The binder covers a largely helical, mostly hydrophobic surface, dotted with charged side chains, on the cardiolipin synthase N-terminal domain-containing protein of Corynebacterium glaucum. It is a 75-residue minibinder with two helices. All structures and binding effects here are computed, not measured.

Target: MEKNPLAELADHLLAALREGWNSLSRGQRRALGAVLVVDSTAKAIALADLARANKRRVRGPKWAWAPLITFVDILGWVSYFAAGKKR

Starting binder: PSAEEALEIAENLLEALIDAIEDALEAVEEALEEAEGNPGASPHVLAFLRFLRTMLRIKYNTARTNLRVVRRKRQ

Computed backbone of the complex, before any changes:
């Protein structure tokens, strides 16, 4: 029984991630979790603001900002807060 | 929120993010020192920690750069 190469790679990566995460102490996991929480909070605030915003007041299309905020990490949500809406 | 309020939100979130990343880097570097000193350490654990350290360093530098930009715009 053969798995395709992508599925096999995914299995190895998931195993490595699980093993690495399990090697950390509770305090170390908490420190990493804090980064995720702050970043997720920033994205949530930006996306909620985008959802409430009138499309005429948003610089560029709203459909482009949502992926930018979600996937372009810090640059996404900072750019939205700094320059995403018209005056 | 107003343009000034949005910049304040961004600055506060960036400051919180930078603090969180500093703590996470200390945690990862501590874990990496322990793993590199252990002859029985899994190669997967070492690779994971080294990758994580690199990604956190990049994220930290990005956050610091964006904080400078935001602070400049607020002047």
């Amino acid at each position: 029984m053969e798995k395709n190469p992508l599925a096999e790679l995914a299995d190895h990566l998931l195993a490595a991630l699980r093993e690495g995460w399990n090697s950390l102490s509770r305090g170390q996991r908490r420190a990493l979790g804090a980064v995720l929480v702050v970043d997720s909070t920033a994205k949530a605030i930006a996306l909620a603001d985008l959802a409430r915003a009138n499309k005429r007041r948003v610089r560029g299309p709203k459909w482009a900002w949502a992926p930018l905020i979600t996937f372009v990490d810090i640059l996404g949500w900072v750019s939205y807060f700094a320059a995403g809406k018209k005056r | 929120p107003s343009a000034e309020e949005a910049l304040e939100i961004a600055e506060n979130l960036l400051e919180a993010l930078i603090d969180a990343i500093e703590d996470a880097l200390e945690a990862v570097e501590e874990a990496l020192e322990e793993a590199e000193g252990n002859p029985g350490a899994s190669p997967h654990v070492l690779a994971f920690l080294r990758f994580l350290r690199t990604m956190l360093r990049i994220k930290y530098n990005t956050a610091r750069t964006n904080l400078r930009v935001v602070r400049r715009k607020r002047q």

Mutations are always in the binder. Each mutant is built on and compared with the reference, the best design so far.

Q: P1K/N66D replaces a proline touching target D49 and a second-helix asparagine touching target I74 and V78. Up, down, or flat: predicted binding?

A: Down, by a lot. K1 finds no steady partner, and D66 keeps only target V78. Binder L13 and T62 also lose target F81 and I74, respectively. The thinner packing may explain the drop, but neither mutation is isolated.

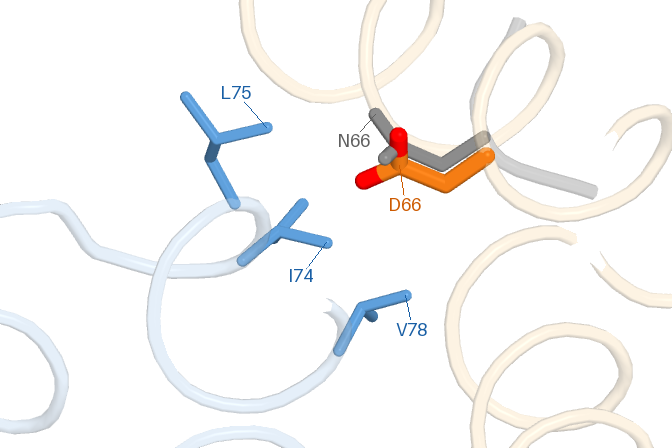
N66D beside target I74, L75 and V78, with the old side chain gray, the new one orange and target residues blue. Only one of the repeated predictions is pictured each time, with dashes for its possible hydrogen bonds; the text counts only contacts that most of the models share.

Q: V45Y/N66E changes a valine against target E19 and S23, and the same asparagine. Identify the impact on predicted binding strength.

A: It is essentially unaffected. Y45 meets target S23 and L24, while E66 reaches target I74, L75 and V78. Binder S42 and H44 lose their hydrogen bonds to target E19, so gains and losses may cancel.

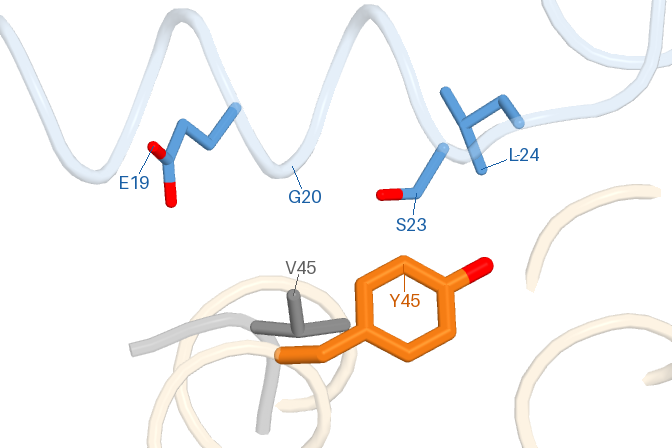
V45Y with target E19, G20, S23 and L24.

Q: A27H/K59N replaces an alanine against target Q28 and a lysine that lies along target V35 and I74, forming salt bridges with target D39 and D73. Describe how this mutant is expected to bind.

A: Far more weakly than the reference, with no reliable placement. Short, neutral asparagine cannot make salt bridges, a plausible cause, though the histidine may contribute.

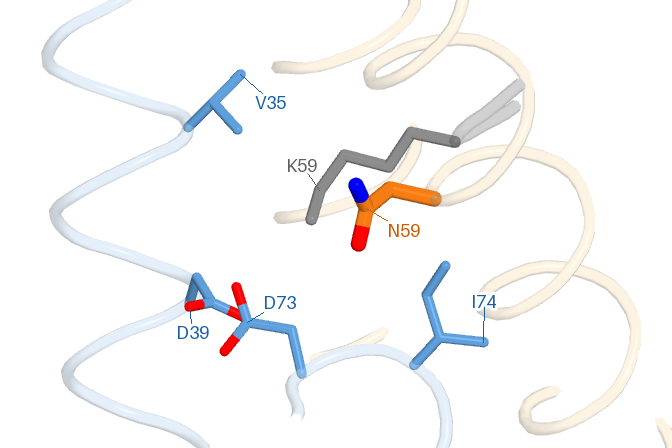
K59N among target V35, D39, D73 and I74.

Q: A20P/A63D changes one alanine resting on target A34 and V35 and another grazing target I74. Is predicted binding up, down, or flat?

A: Sharply down, and the binding geometry becomes uncertain. Proline may disrupt the first helix, and aspartate may be unwelcome beside a hydrophobic residue. Either could be responsible.

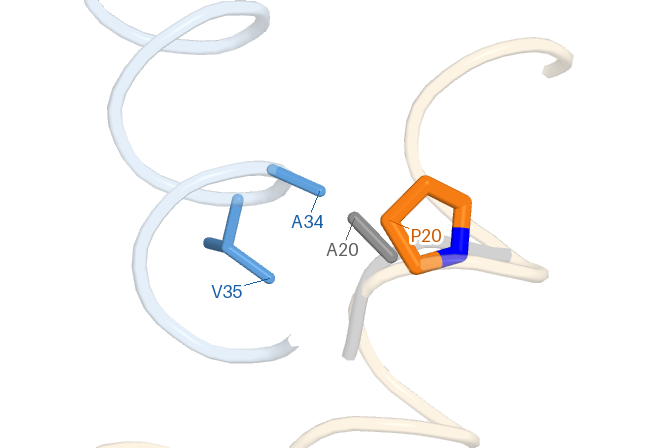
A20P next to target A34 and V35.

Q: L14K/K73Q replaces a leucine against target W77 and V78 and a lysine hydrogen-bonded to the backbone of target A82. What is the impact on modelled binding strength?

A: It decreases greatly, and no convincing complex emerges. Putting a charge into a hydrophobic patch is probably costly, and glutamine may not preserve the hydrogen bond.

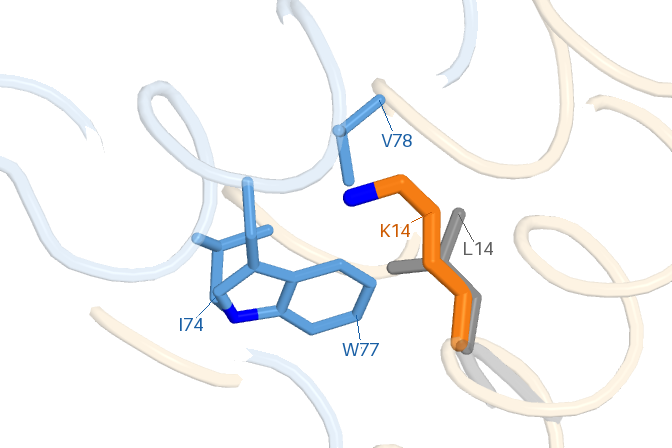
L14K, laid onto the earlier design's pose, with target I74, W77 and V78.

Q: F48L alters a second-helix phenylalanine nestled against target L17, G20 and W21. How is it predicted to bind compared with the reference?

A: Much more weakly, without a dependable pose. Leucine is still hydrophobic, so the ring's shape probably matters: a flat face can lie over glycine, which has no side chain.

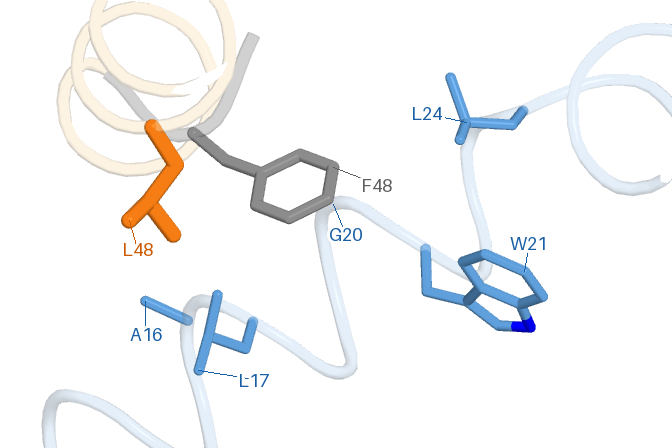
F48L with target A16, L17, G20, W21 and L24.

Q: A10V enlarges a first-helix alanine touching target F81. Up, down, or flat for computed binding?

A: Down. V10 touches target V78 as well as F81, but binder A6, I9 and L13 all lose F81. The branched side chain seems to hold that ring away from its other partners.

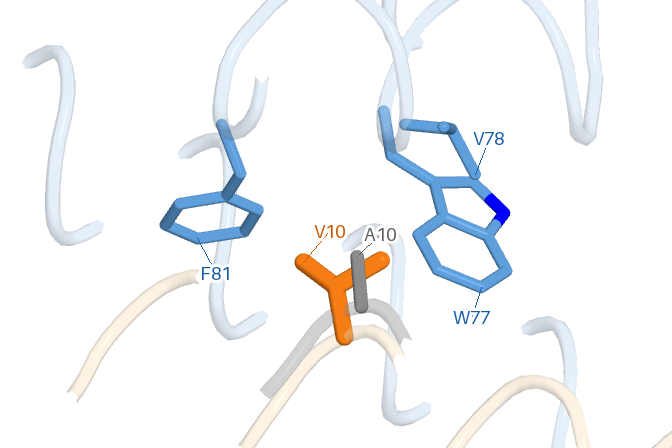
A10V facing target W77, V78 and F81.

Q: A31Q lengthens an alanine that only brushes target L24 and Q28. Identify its effect on predicted binding strength.

A: It falls steeply. Q31 hydrogen-bonds to target Q28 and the backbone of target S23, but binder L13, F48 and N66 lose target F81, W21 and I74, respectively. Accommodating glutamine may shift the binder, costing more in packing than the new bonds return.

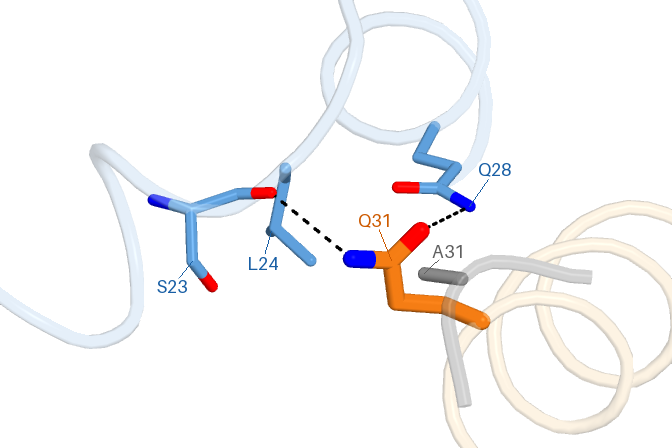
A31Q near target S23, L24 and Q28.

Q: A20Y/E30K replaces the alanine on target A34 and V35 and a glutamate skimming target Q28. Describe this mutant's expected binding.

A: It is far weaker than the reference's, and the pose is unresolved. Tyrosine probably lacks room where the helices meet closely, although the charge reversal could also matter.

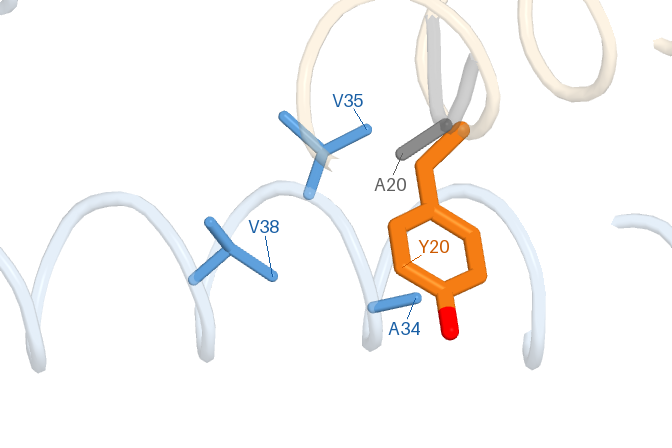
A20Y with target A34, V35 and V38.

Q: L13D changes a leucine surrounded by target A42, W77 and F81. Does predicted binding go up, down, or stay flat?

A: Far down, with no trustworthy docked arrangement. Aspartate likely forfeits the hydrophobic packing and must shed water without a compensating partner.

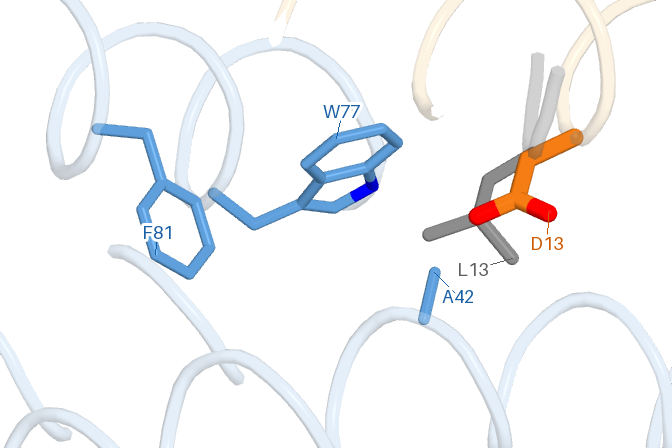
L13D among target A42, W77 and F81.

Q: P1F/H44Y replaces the proline on target D49 and a histidine that touches target A16 and hydrogen-bonds to target E19. What happens to predicted binding strength?

A: It increases, and this mutant becomes the reference. F1 lies against target I45 and D49, with backbone hydrogen bonds to target D49 and K85. Y44 hydrogen-bonds to target H12 and covers target A15, A16 and E19. Both appear to extend the interface, so the credit cannot be divided.

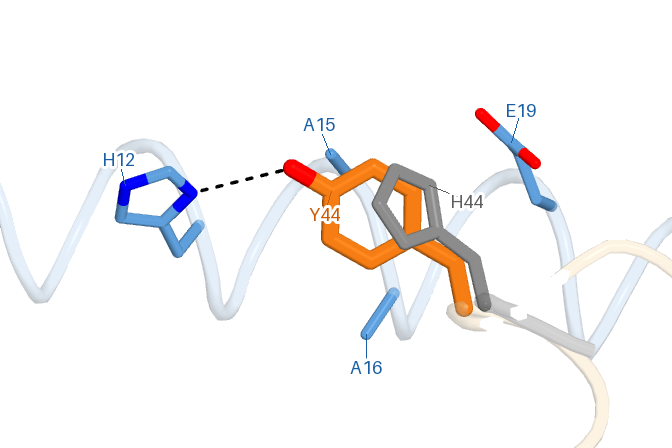
H44Y with target H12, A15, A16 and E19.

Q: A10Q/A31R changes the alanine against target F81 and the one just reaching target L24 and Q28. How is this mutant expected to bind relative to the reference?

A: Much more weakly, and it cannot be placed with confidence. As with A10V and A31Q, these sites seem to have little room for larger side chains.

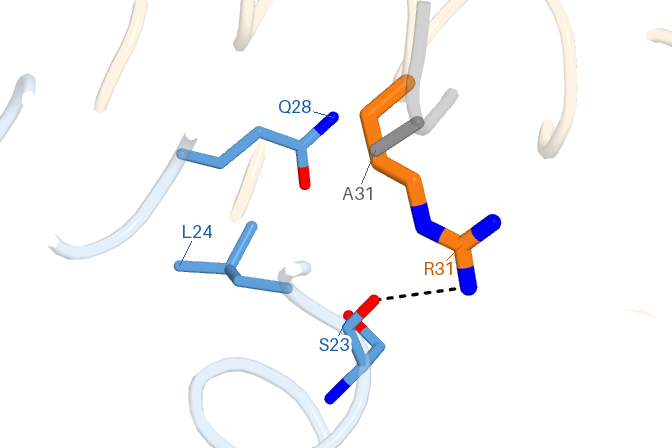
A31R beside target S23, L24 and Q28.

Q: T54D/N66S replaces a threonine with no steady target partner and the asparagine, which now touches only target V78. Up, down, or flat: modelled binding?

A: Up, and both mutations join the reference. D54 also lacks a steady partner, S66 keeps target V78, and binder A24 picks up target A31. These small differences do not explain the gain or show which mutation supplies it.

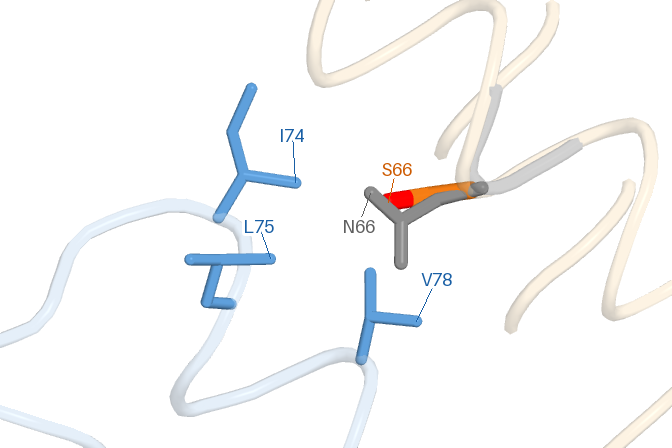
N66S with target I74, L75 and V78.

Q: A6M lengthens an alanine touching target F81 near the start of the first helix. Identify the impact on predicted binding strength.

A: It increases, and M6 is carried forward. Methionine reaches target Y80, F81 and K85, although binder F1 loses target I45. A flexible hydrophobic chain apparently suits this edge, spreading over the aromatic rings and the lysine's hydrocarbon stem.

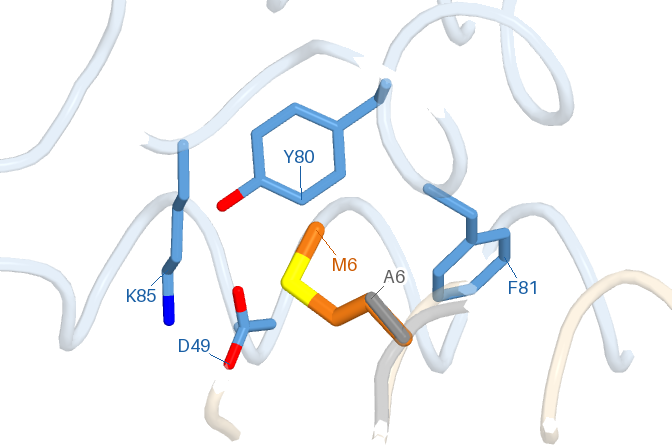
A6M with target D49, Y80, F81 and K85.

Q: F1M replaces the phenylalanine that touches target D49 and makes backbone hydrogen bonds to target D49 and K85. Describe its predicted binding.

A: It is about the same as the reference's, so F1 stays. M1 keeps those interactions, suggesting that the ring itself is dispensable.

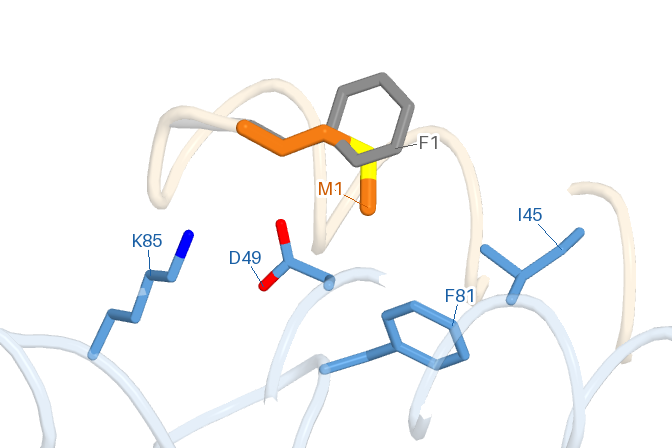
F1M near target I45, D49, F81 and K85.

Q: D23N neutralizes a first-helix aspartate in glancing contact with target A31. Is computed binding up, down, or flat?

A: Flat, and D23 stays. N23 is just as peripheral, so the charge probably matters little.

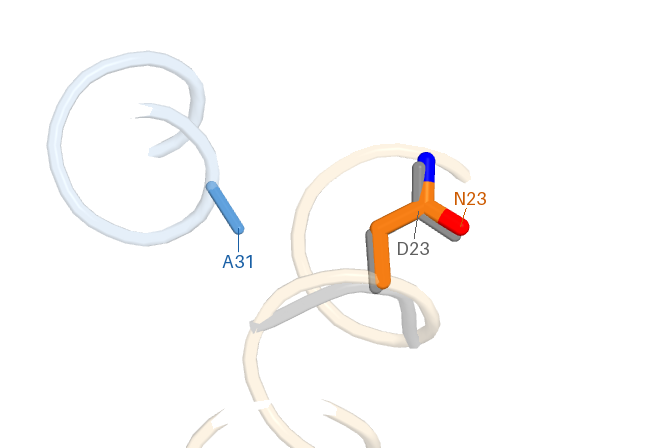
D23N beside target A31.

Q: F1M/D23N changes both the residue at target D49 and K85 and the one near target A31. What is the impact on expected binding strength?

A: It is practically unaffected, and the reference stands. Both positions keep their contacts, with no sign that the mutations cooperate.

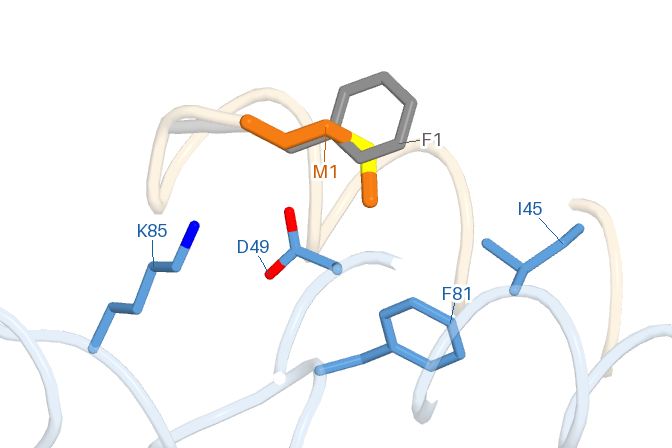
F1M, in the double mutant, with target I45, D49, F81 and K85.

Q: F48V replaces the ring lying against target L17, G20 and W21. How is this mutant predicted to bind?

A: More weakly than the reference. V48 keeps only target L17, while binder V45 shifts from target S23 to G20. Again the ring seems important, though the contacts do not explain why leucine, tried on an earlier reference, costs more.

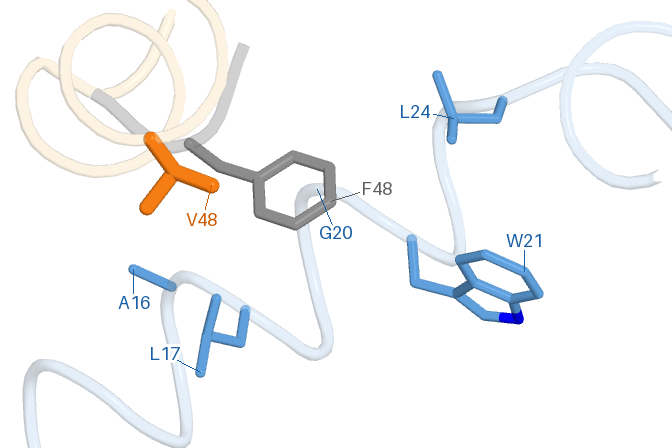
F48V with target A16, L17, G20, W21 and L24.

The best design overall carries P1F/A6M/H44Y/T54D/N66S and is predicted to bind far better than the starting binder, with a confidently modelled interface.

Final binder: FSAEEMLEIAENLLEALIDAIEDALEAVEEALEEAEGNPGASPYVLAFLRFLRDMLRIKYNTARTSLRVVRRKRQ

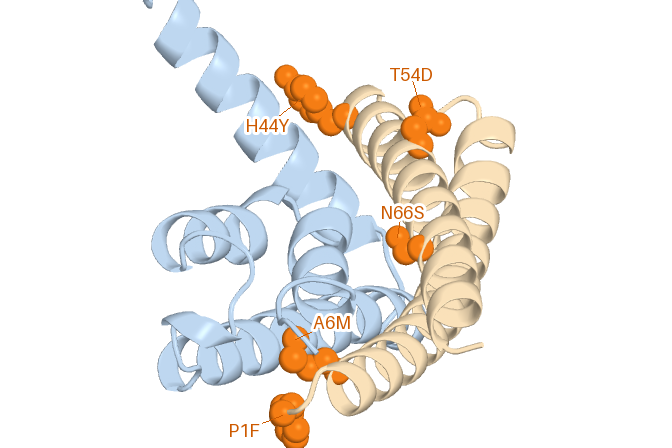
The final complex, with the target pale blue, the binder pale orange and side chains that differ from the start as orange spheres.

The predictions favor a binder that fits this target's hydrophobic surface closely. Single mutations support a hydrophobic residue at binder 13 against target A42, W77 and F81, a ring at binder 48 over target L17, G20 and W21, methionine at binder 6 beside target Y80, F81 and K85, and alanine at binder 10 and 31.

Paired mutations suggest, less firmly, keeping binder L14 against target W77 and V78, binder A20 against target A34 and V35, and binder K59 between target D39 and D73. Binder Y44 near target H12 and the D54/S66 pair also belong to favored combinations. Binder position 1 accepts phenylalanine or methionine, and 23 accepts aspartate or asparagine.

The predictions disfavor charge in the hydrophobic center, bulk or proline at the close-fitting alanines, loss of the ring at binder 48, and new hydrogen bonds that come at the expense of existing packing.